Mutations in a minibinder against PTS lactose/cellobiose transporter subunit IIA

The surface covered by the binder was a helical face of PTS lactose/cellobiose transporter subunit IIA, where nonpolar side chains lay among polar and charged ones. The target belongs to a bacterial sugar uptake system, and the binder was a helical miniprotein of 71 residues.

Target sequence: MSIIMNAGDARVLITESFAAMESNQFPLAEDKIHQAQEKIKIAHSSQTDIVQGEIRGEVYPASLLFTHAQDTLMTINSELIMSRHLLRQFRVLNERLQKIESAAG

Starting binder sequence: SAVIKEILEMVLDALEKGKDDKEAAELWKKLVEELERRLKEIKDPEDREILKSIIEFAKEERDFYDYNYNN

The predicted pose of the binder on its target:
């Protein structure tokens, strides 16, 4: 449950970061991405604890619930990585556009 | 089986040893390479399926630390 809840929180924060990018609020978008990364770290730590316990208890790491939570976490981590690359590119483009618009003429 | 238990001990060791993201990424990269080598040697169909799942897990751990460290 902790894995799914924290990964879900991260996905919401990633969505909010894209909304912030659309409004040119790049510091806000960066803050949302940072918060999402923290949620993903918590979810990954929970996954590690579960896998360690399964190995020590001689339970193979193929439970249906665990496998679903792992797939969700990996998907959301990929979304985080892409959101960081997009933020970097949009920030650069916006800075160049602002210089052009300031020179207005 | 005994070979799968040995492999799971290697995974448990890797889960405990990552001190920072760079070291963890290298640790998991080397583990993936070793497990893929062992997959070529294992003939039992059940053990092969289990090992394939373990390799997928190890690849996800490698990528998690590699991307987060390098980004």

All structures were modelled, so every effect on binding should be read as a prediction rather than a measurement. Each design was made from, and compared with, the best sequence up to that point, called the baseline.

The first design changed L to H at position 15, in helix 1, and predicted affinity fell sharply. The leucine had rested against target T48, V51 and Q52, whereas the histidine variant could not be placed reliably on the target. A polar ring was probably a poor substitute on this largely nonpolar patch. Leucine was retained.

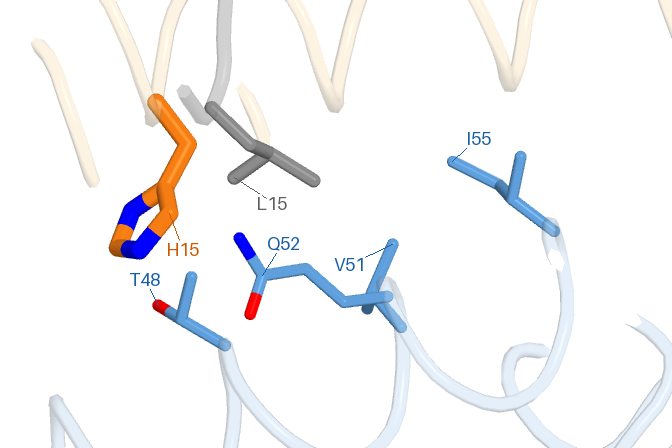
L to H at binder position 15 near target T48, V51, Q52 and I55, with the old side chain in gray, the new one in orange and target residues in blue. Each close-up shows one of several predicted models, with close polar atoms joined by dashes; only those that persist from model to model count as bonds in the text.

Mutating Y to F at position 67, in helix 3, left predicted affinity about the same. Either ring lay against target I81, suggesting that the hydroxyl added little. Binder I4 lost its contact with target Y60, and the baseline stayed as it was.

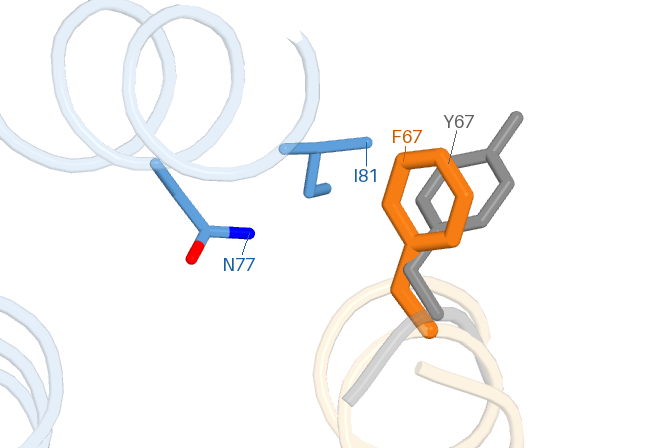
Y to F at binder position 67, with target N77 and I81.

The next design combined A to G at position 24, in helix 2, with E to R at position 60, in helix 3. The modelled interface improved. Neither residue at position 24 made steady contact with the target, and arginine touched target M74 as glutamate had. Elsewhere, binder K19 gained a salt bridge to target D49, binder Y67 reached target L80 and binder N68 formed a hydrogen bond to target Q37, although binder I4 left target Y60. The gain could not be assigned to either mutation alone, and both entered the baseline.

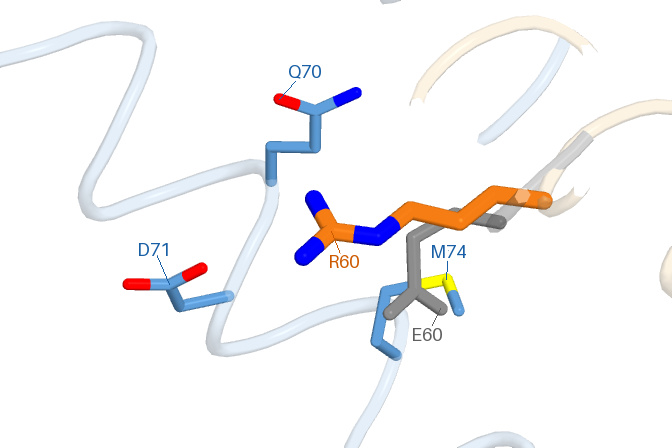
E to R at binder position 60, with target Q70, D71 and M74.

With F to E at position 57, in helix 3, predicted affinity was far lower. The phenylalanine had covered target V51, and the variant had no dependable bound arrangement. Burying a carboxylate against nonpolar groups is costly, which may explain why the mutation was not kept.

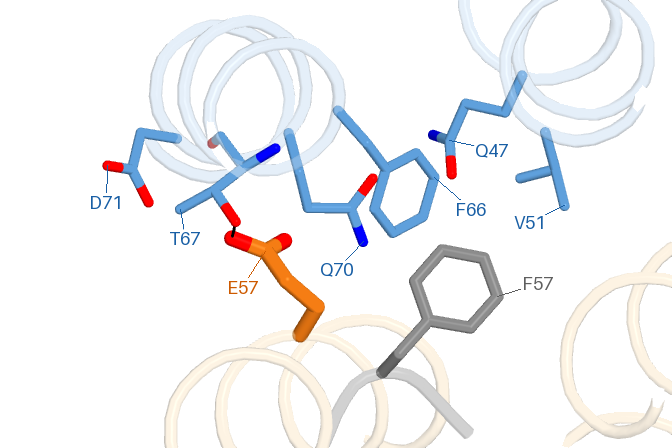
F to E at binder position 57, with target Q47, V51, F66, T67, Q70 and D71.

A design pairing L to A at position 12, in helix 1, with R back to E at position 60 came out behind in the prediction. Leucine had lain across target Q52, I55 and R56; alanine still touched I55 and R56 and bonded to Q52 through the backbone. Glutamate remained on target M74 and hydrogen-bonded to target Q70, while binder Y67 lost target L80. The smaller nonpolar side chain, the charge reversal or both could have been responsible. Neither was adopted.

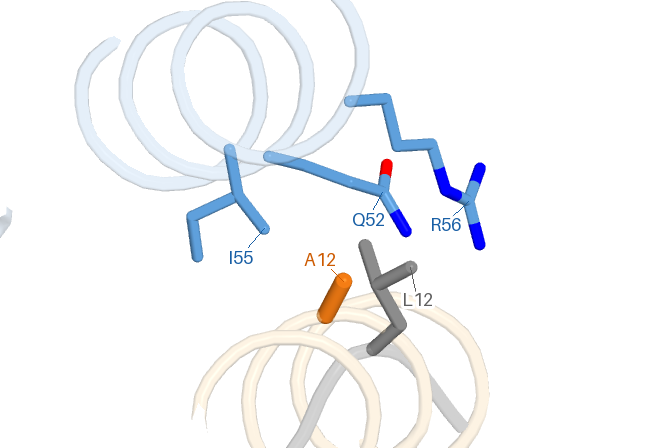
L to A at binder position 12, with target Q52, I55 and R56.

Changing L to V at position 15 together with F to Q at position 64, in helix 3, made the modelled interface deteriorate severely. No trustworthy complex emerged. Valine shortened the side chain facing target T48, V51 and Q52, and glutamine removed the ring that had met target I40, H44 and N77. This design could not separate the two effects, and it was set aside.

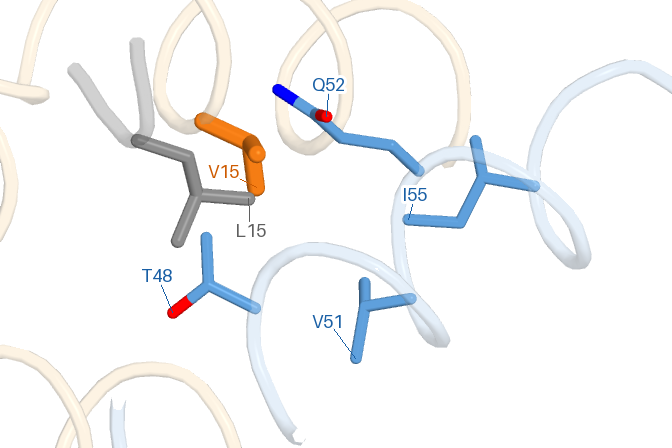
L to V at binder position 15, with target T48, V51, Q52 and I55.

Y to K at position 69, in helix 3, was predicted to diminish binding. The tyrosine had leaned on target K41, but lysine found no steady partner and the binder shifted. Binder R60 moved from target M74 to Q70 and a salt bridge with D71, and binder F64 took up M74. The bridge from binder K19 to target D49 disappeared, as did the contact of binder Y67 with target L80. The ring may have helped to hold the binder in position, and tyrosine stayed.

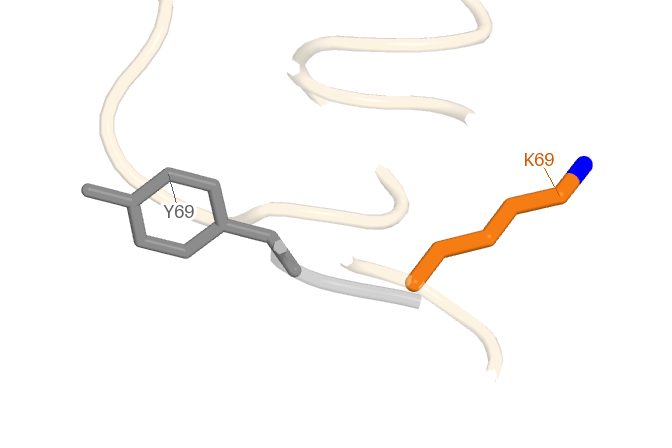
Y to K at binder position 69, with the old binder laid onto the new pose and no target residue near enough to draw.

After mutation of D to T at position 21, in a loop, predicted affinity rose. Neither side chain touched the target consistently, so the contacts did not explain the gain; an effect on loop shape or overall charge was possible. This design became the baseline.

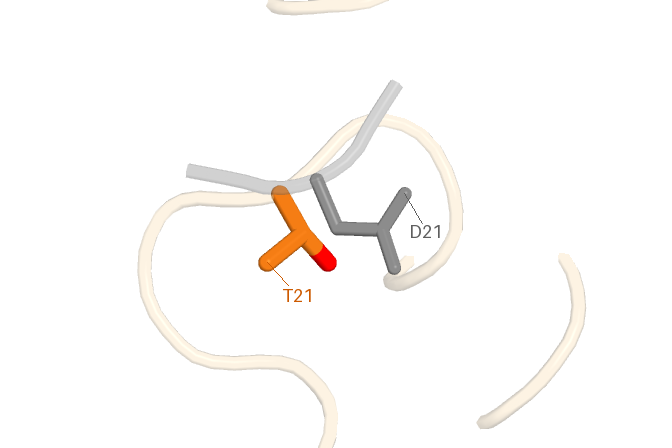
D to T at binder position 21, with no target residue near enough to draw.

Substituting R to S at position 60 gave a lower predicted affinity. In this baseline the arginine hydrogen-bonded to target Q70 and lay along target M74, whereas serine only grazed the methionine. Binder L8 also lost target I55. Serine was presumably too short to serve both partners, and arginine was retained.

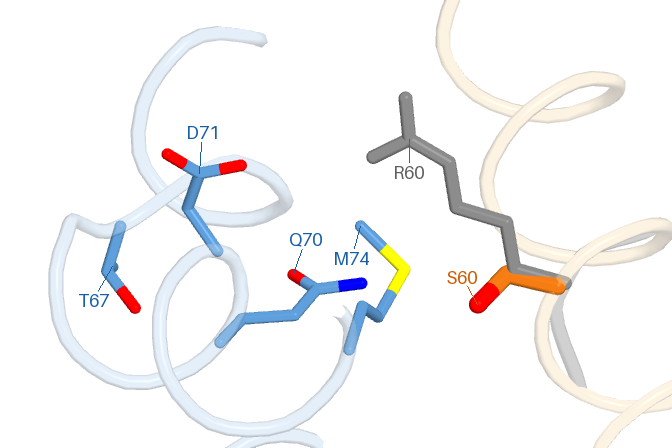
R to S at binder position 60, with target T67, Q70, D71 and M74.

Y to F at position 67 was then tested in the current baseline, with essentially no change in predicted affinity. The tyrosine now met target L80 and I81 and hydrogen-bonded to target R84. Phenylalanine touched the same residues without that bond, suggesting that the hydroxyl was dispensable even when it had a partner. The baseline was unchanged.

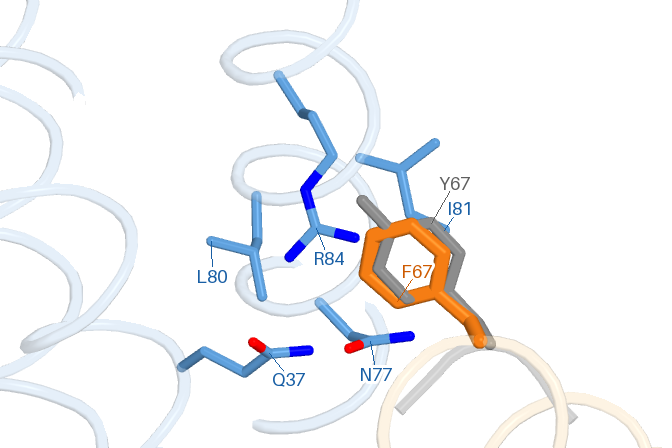
Y to F at binder position 67, with target Q37, N77, L80, I81 and R84.

A design with Y to F at position 69 came out level in the prediction. Phenylalanine preserved the contact with target K41, although binder L8 drew away from target I55. An aromatic face can lie along the methylene groups of a lysine, and this appeared to matter more than the hydroxyl. With no gain, the mutation was not carried forward.

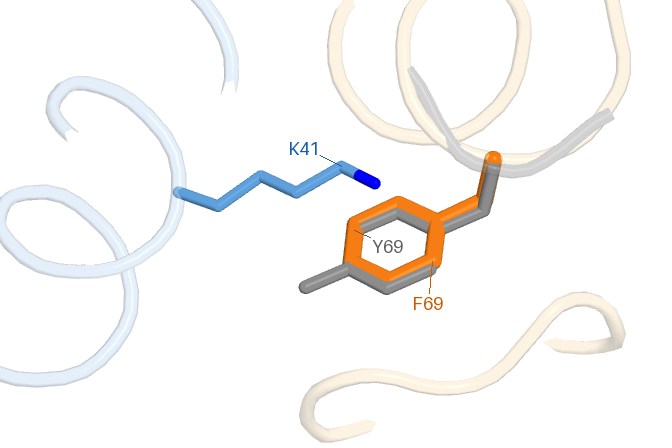
Y to F at binder position 69, with target K41.

When K to E at position 5 and L to W at position 15 were introduced together in helix 1, predicted affinity fell. The lysine had only brushed target E58, and glutamate made no steady contact. Tryptophan kept target T48, V51 and Q52 and extended to I55, and binder K19 gained a hydrogen bond to target S45. However, binder V11 lost target I55 and binder F57 lost target V51. The bulky ring may have crowded out its neighbours, though the charge reversal could also have contributed. Both mutations were dropped.

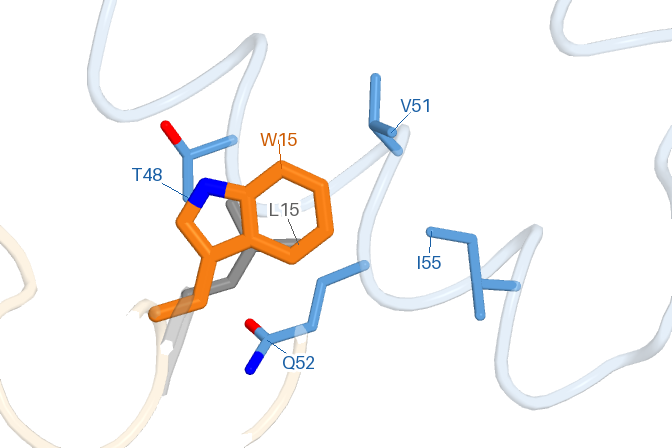
L to W at binder position 15, with target T48, V51, Q52 and I55.

On its own, F to Q at position 64 was predicted to diminish binding greatly. Without the ring against target I40, H44 and N77, the binder had no reliable placement, probably because a flexible amide could not replace a broad nonpolar surface. This mutation was therefore enough to account for the earlier result with valine at position 15, leaving the effect of valine unknown. Phenylalanine was kept.

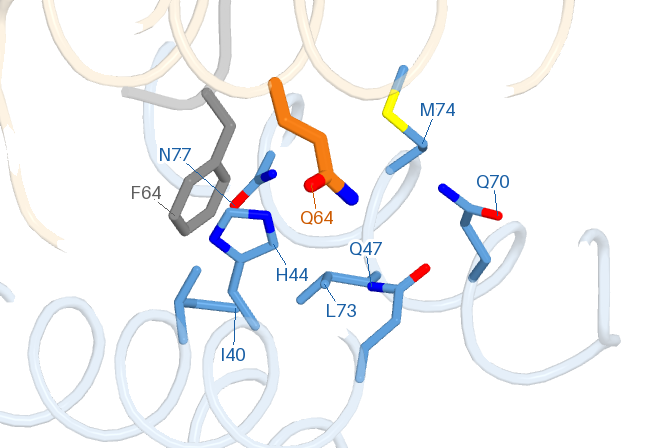
F to Q at binder position 64, with target I40, H44, Q47, Q70, L73, M74 and N77.

The design with Y to D at position 69 came out far behind in the prediction. Despite its opposite charge, aspartate made no steady contact with target K41. New hydrogen bonds joined binder E16 and K19 to target Q52 and binder E61 to target Q47, but binder K19, D20 and R60 lost target T48, S45 and M74, respectively. Since either charge had fared worse than either ring, the position seemed to favor an aromatic side chain. The baseline stood.

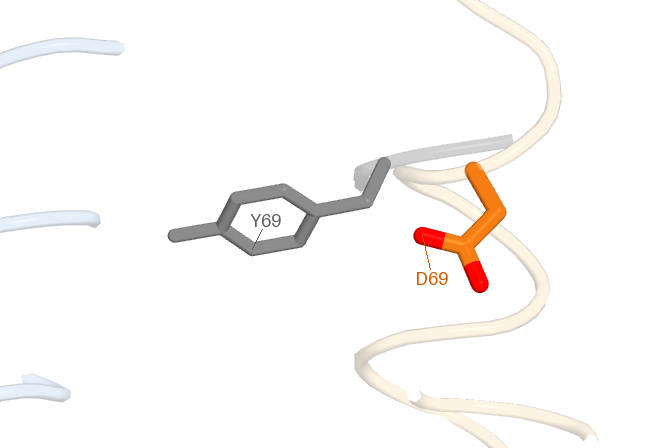
Y to D at binder position 69, with the old binder laid onto the new pose and no target residue near enough to draw.

Combining D to F at position 20, in the loop, with R to L at position 60 caused the modelled interface to deteriorate markedly. Phenylalanine touched target S45 but lacked the hydrogen bond that aspartate had made there. Leucine stayed against target M74 but could not bond to target Q70. Each mutation traded a polar interaction for a purely nonpolar one, and their shares of the loss were unresolved. Neither was kept.

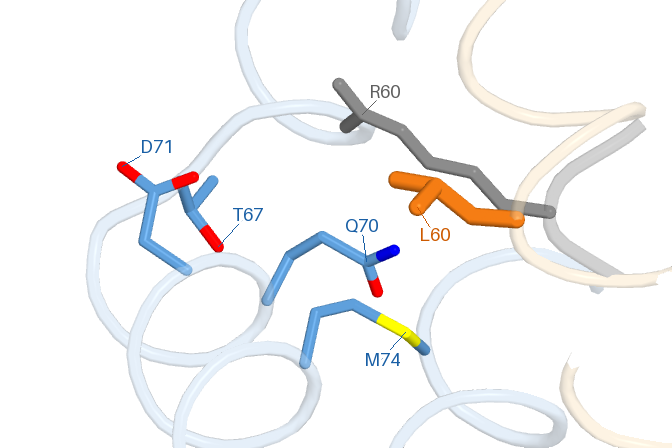
R to L at binder position 60, with target T67, Q70, D71 and M74.

For K to Q at position 19, also in the loop, predicted affinity was lower. Lysine had lain against target T48 and formed a salt bridge with target D49. Glutamine kept T48 and hydrogen-bonded to target S45 and D49, but these neutral bonds apparently did not make up for the charge pair. Lysine remained.

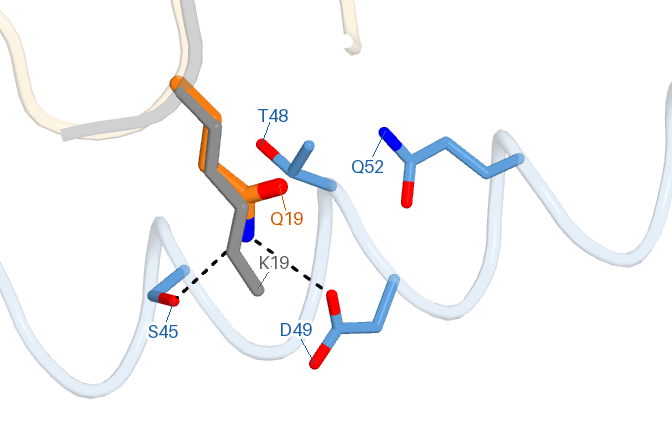
K to Q at binder position 19, with target S45, T48, D49 and Q52.

The mutation E to R at position 16, in helix 1, was predicted to boost binding. It replaced a salt bridge to target R56 with a like charge nearby, so the local contacts did not explain the result. Elsewhere, binder L8 left target I55 and Y60, binder V11 moved from target I55 to F66, binder I50 reached target A62 and binder K19 touched target S45. This repacking may have outweighed the lost bridge. The mutation was carried forward.

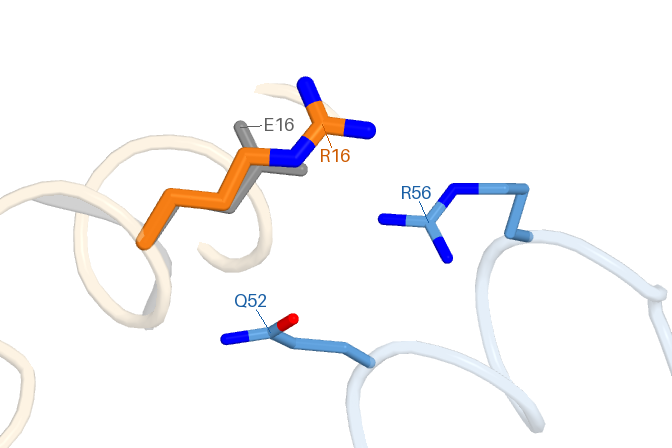
E to R at binder position 16, with target Q52 and R56.

That design was the best overall, with a confidently modelled interface and a predicted affinity far higher than that of the start. It carried E to R at position 16, D to T at position 21, A to G at position 24 and E to R at position 60.

Final binder sequence: SAVIKEILEMVLDALRKGKDTKEGAELWKKLVEELERRLKEIKDPEDREILKSIIEFAKRERDFYDYNYNN

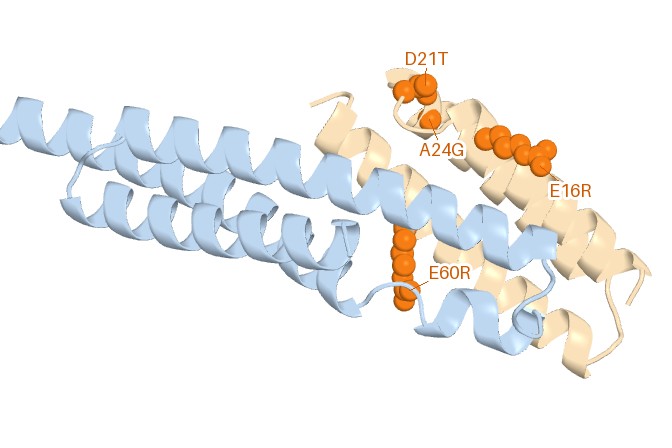
The final complex, with the target in pale blue, the binder in pale orange and side chains that differ from the start as orange spheres.

Taken together, the predictions favored a nonpolar centre: leucine at binder position 15 against target T48, V51 and Q52, phenylalanine at 64 against target I40, H44 and N77, and phenylalanine at 57, which ended beside target F66 along with binder L8, V11 and I54. Tyrosine and phenylalanine served equally at binder position 67, against target L80 and I81, and at 69, against target K41. Around this centre, the predictions favored a positive charge at binder position 19 for target D49 and a long side chain with a polar tip, arginine, at 60 near target Q70 and M74. Arginine at 16 and threonine at 21 were also favored, for less clear reasons, while support for L12, D20 and G24 of the binder came only from paired mutations. The changes to avoid, by these predictions, were polar or charged replacements at binder positions 15, 57 and 64, loss of the ring at 69, loss of the charge at 19 and shortening to serine at 60.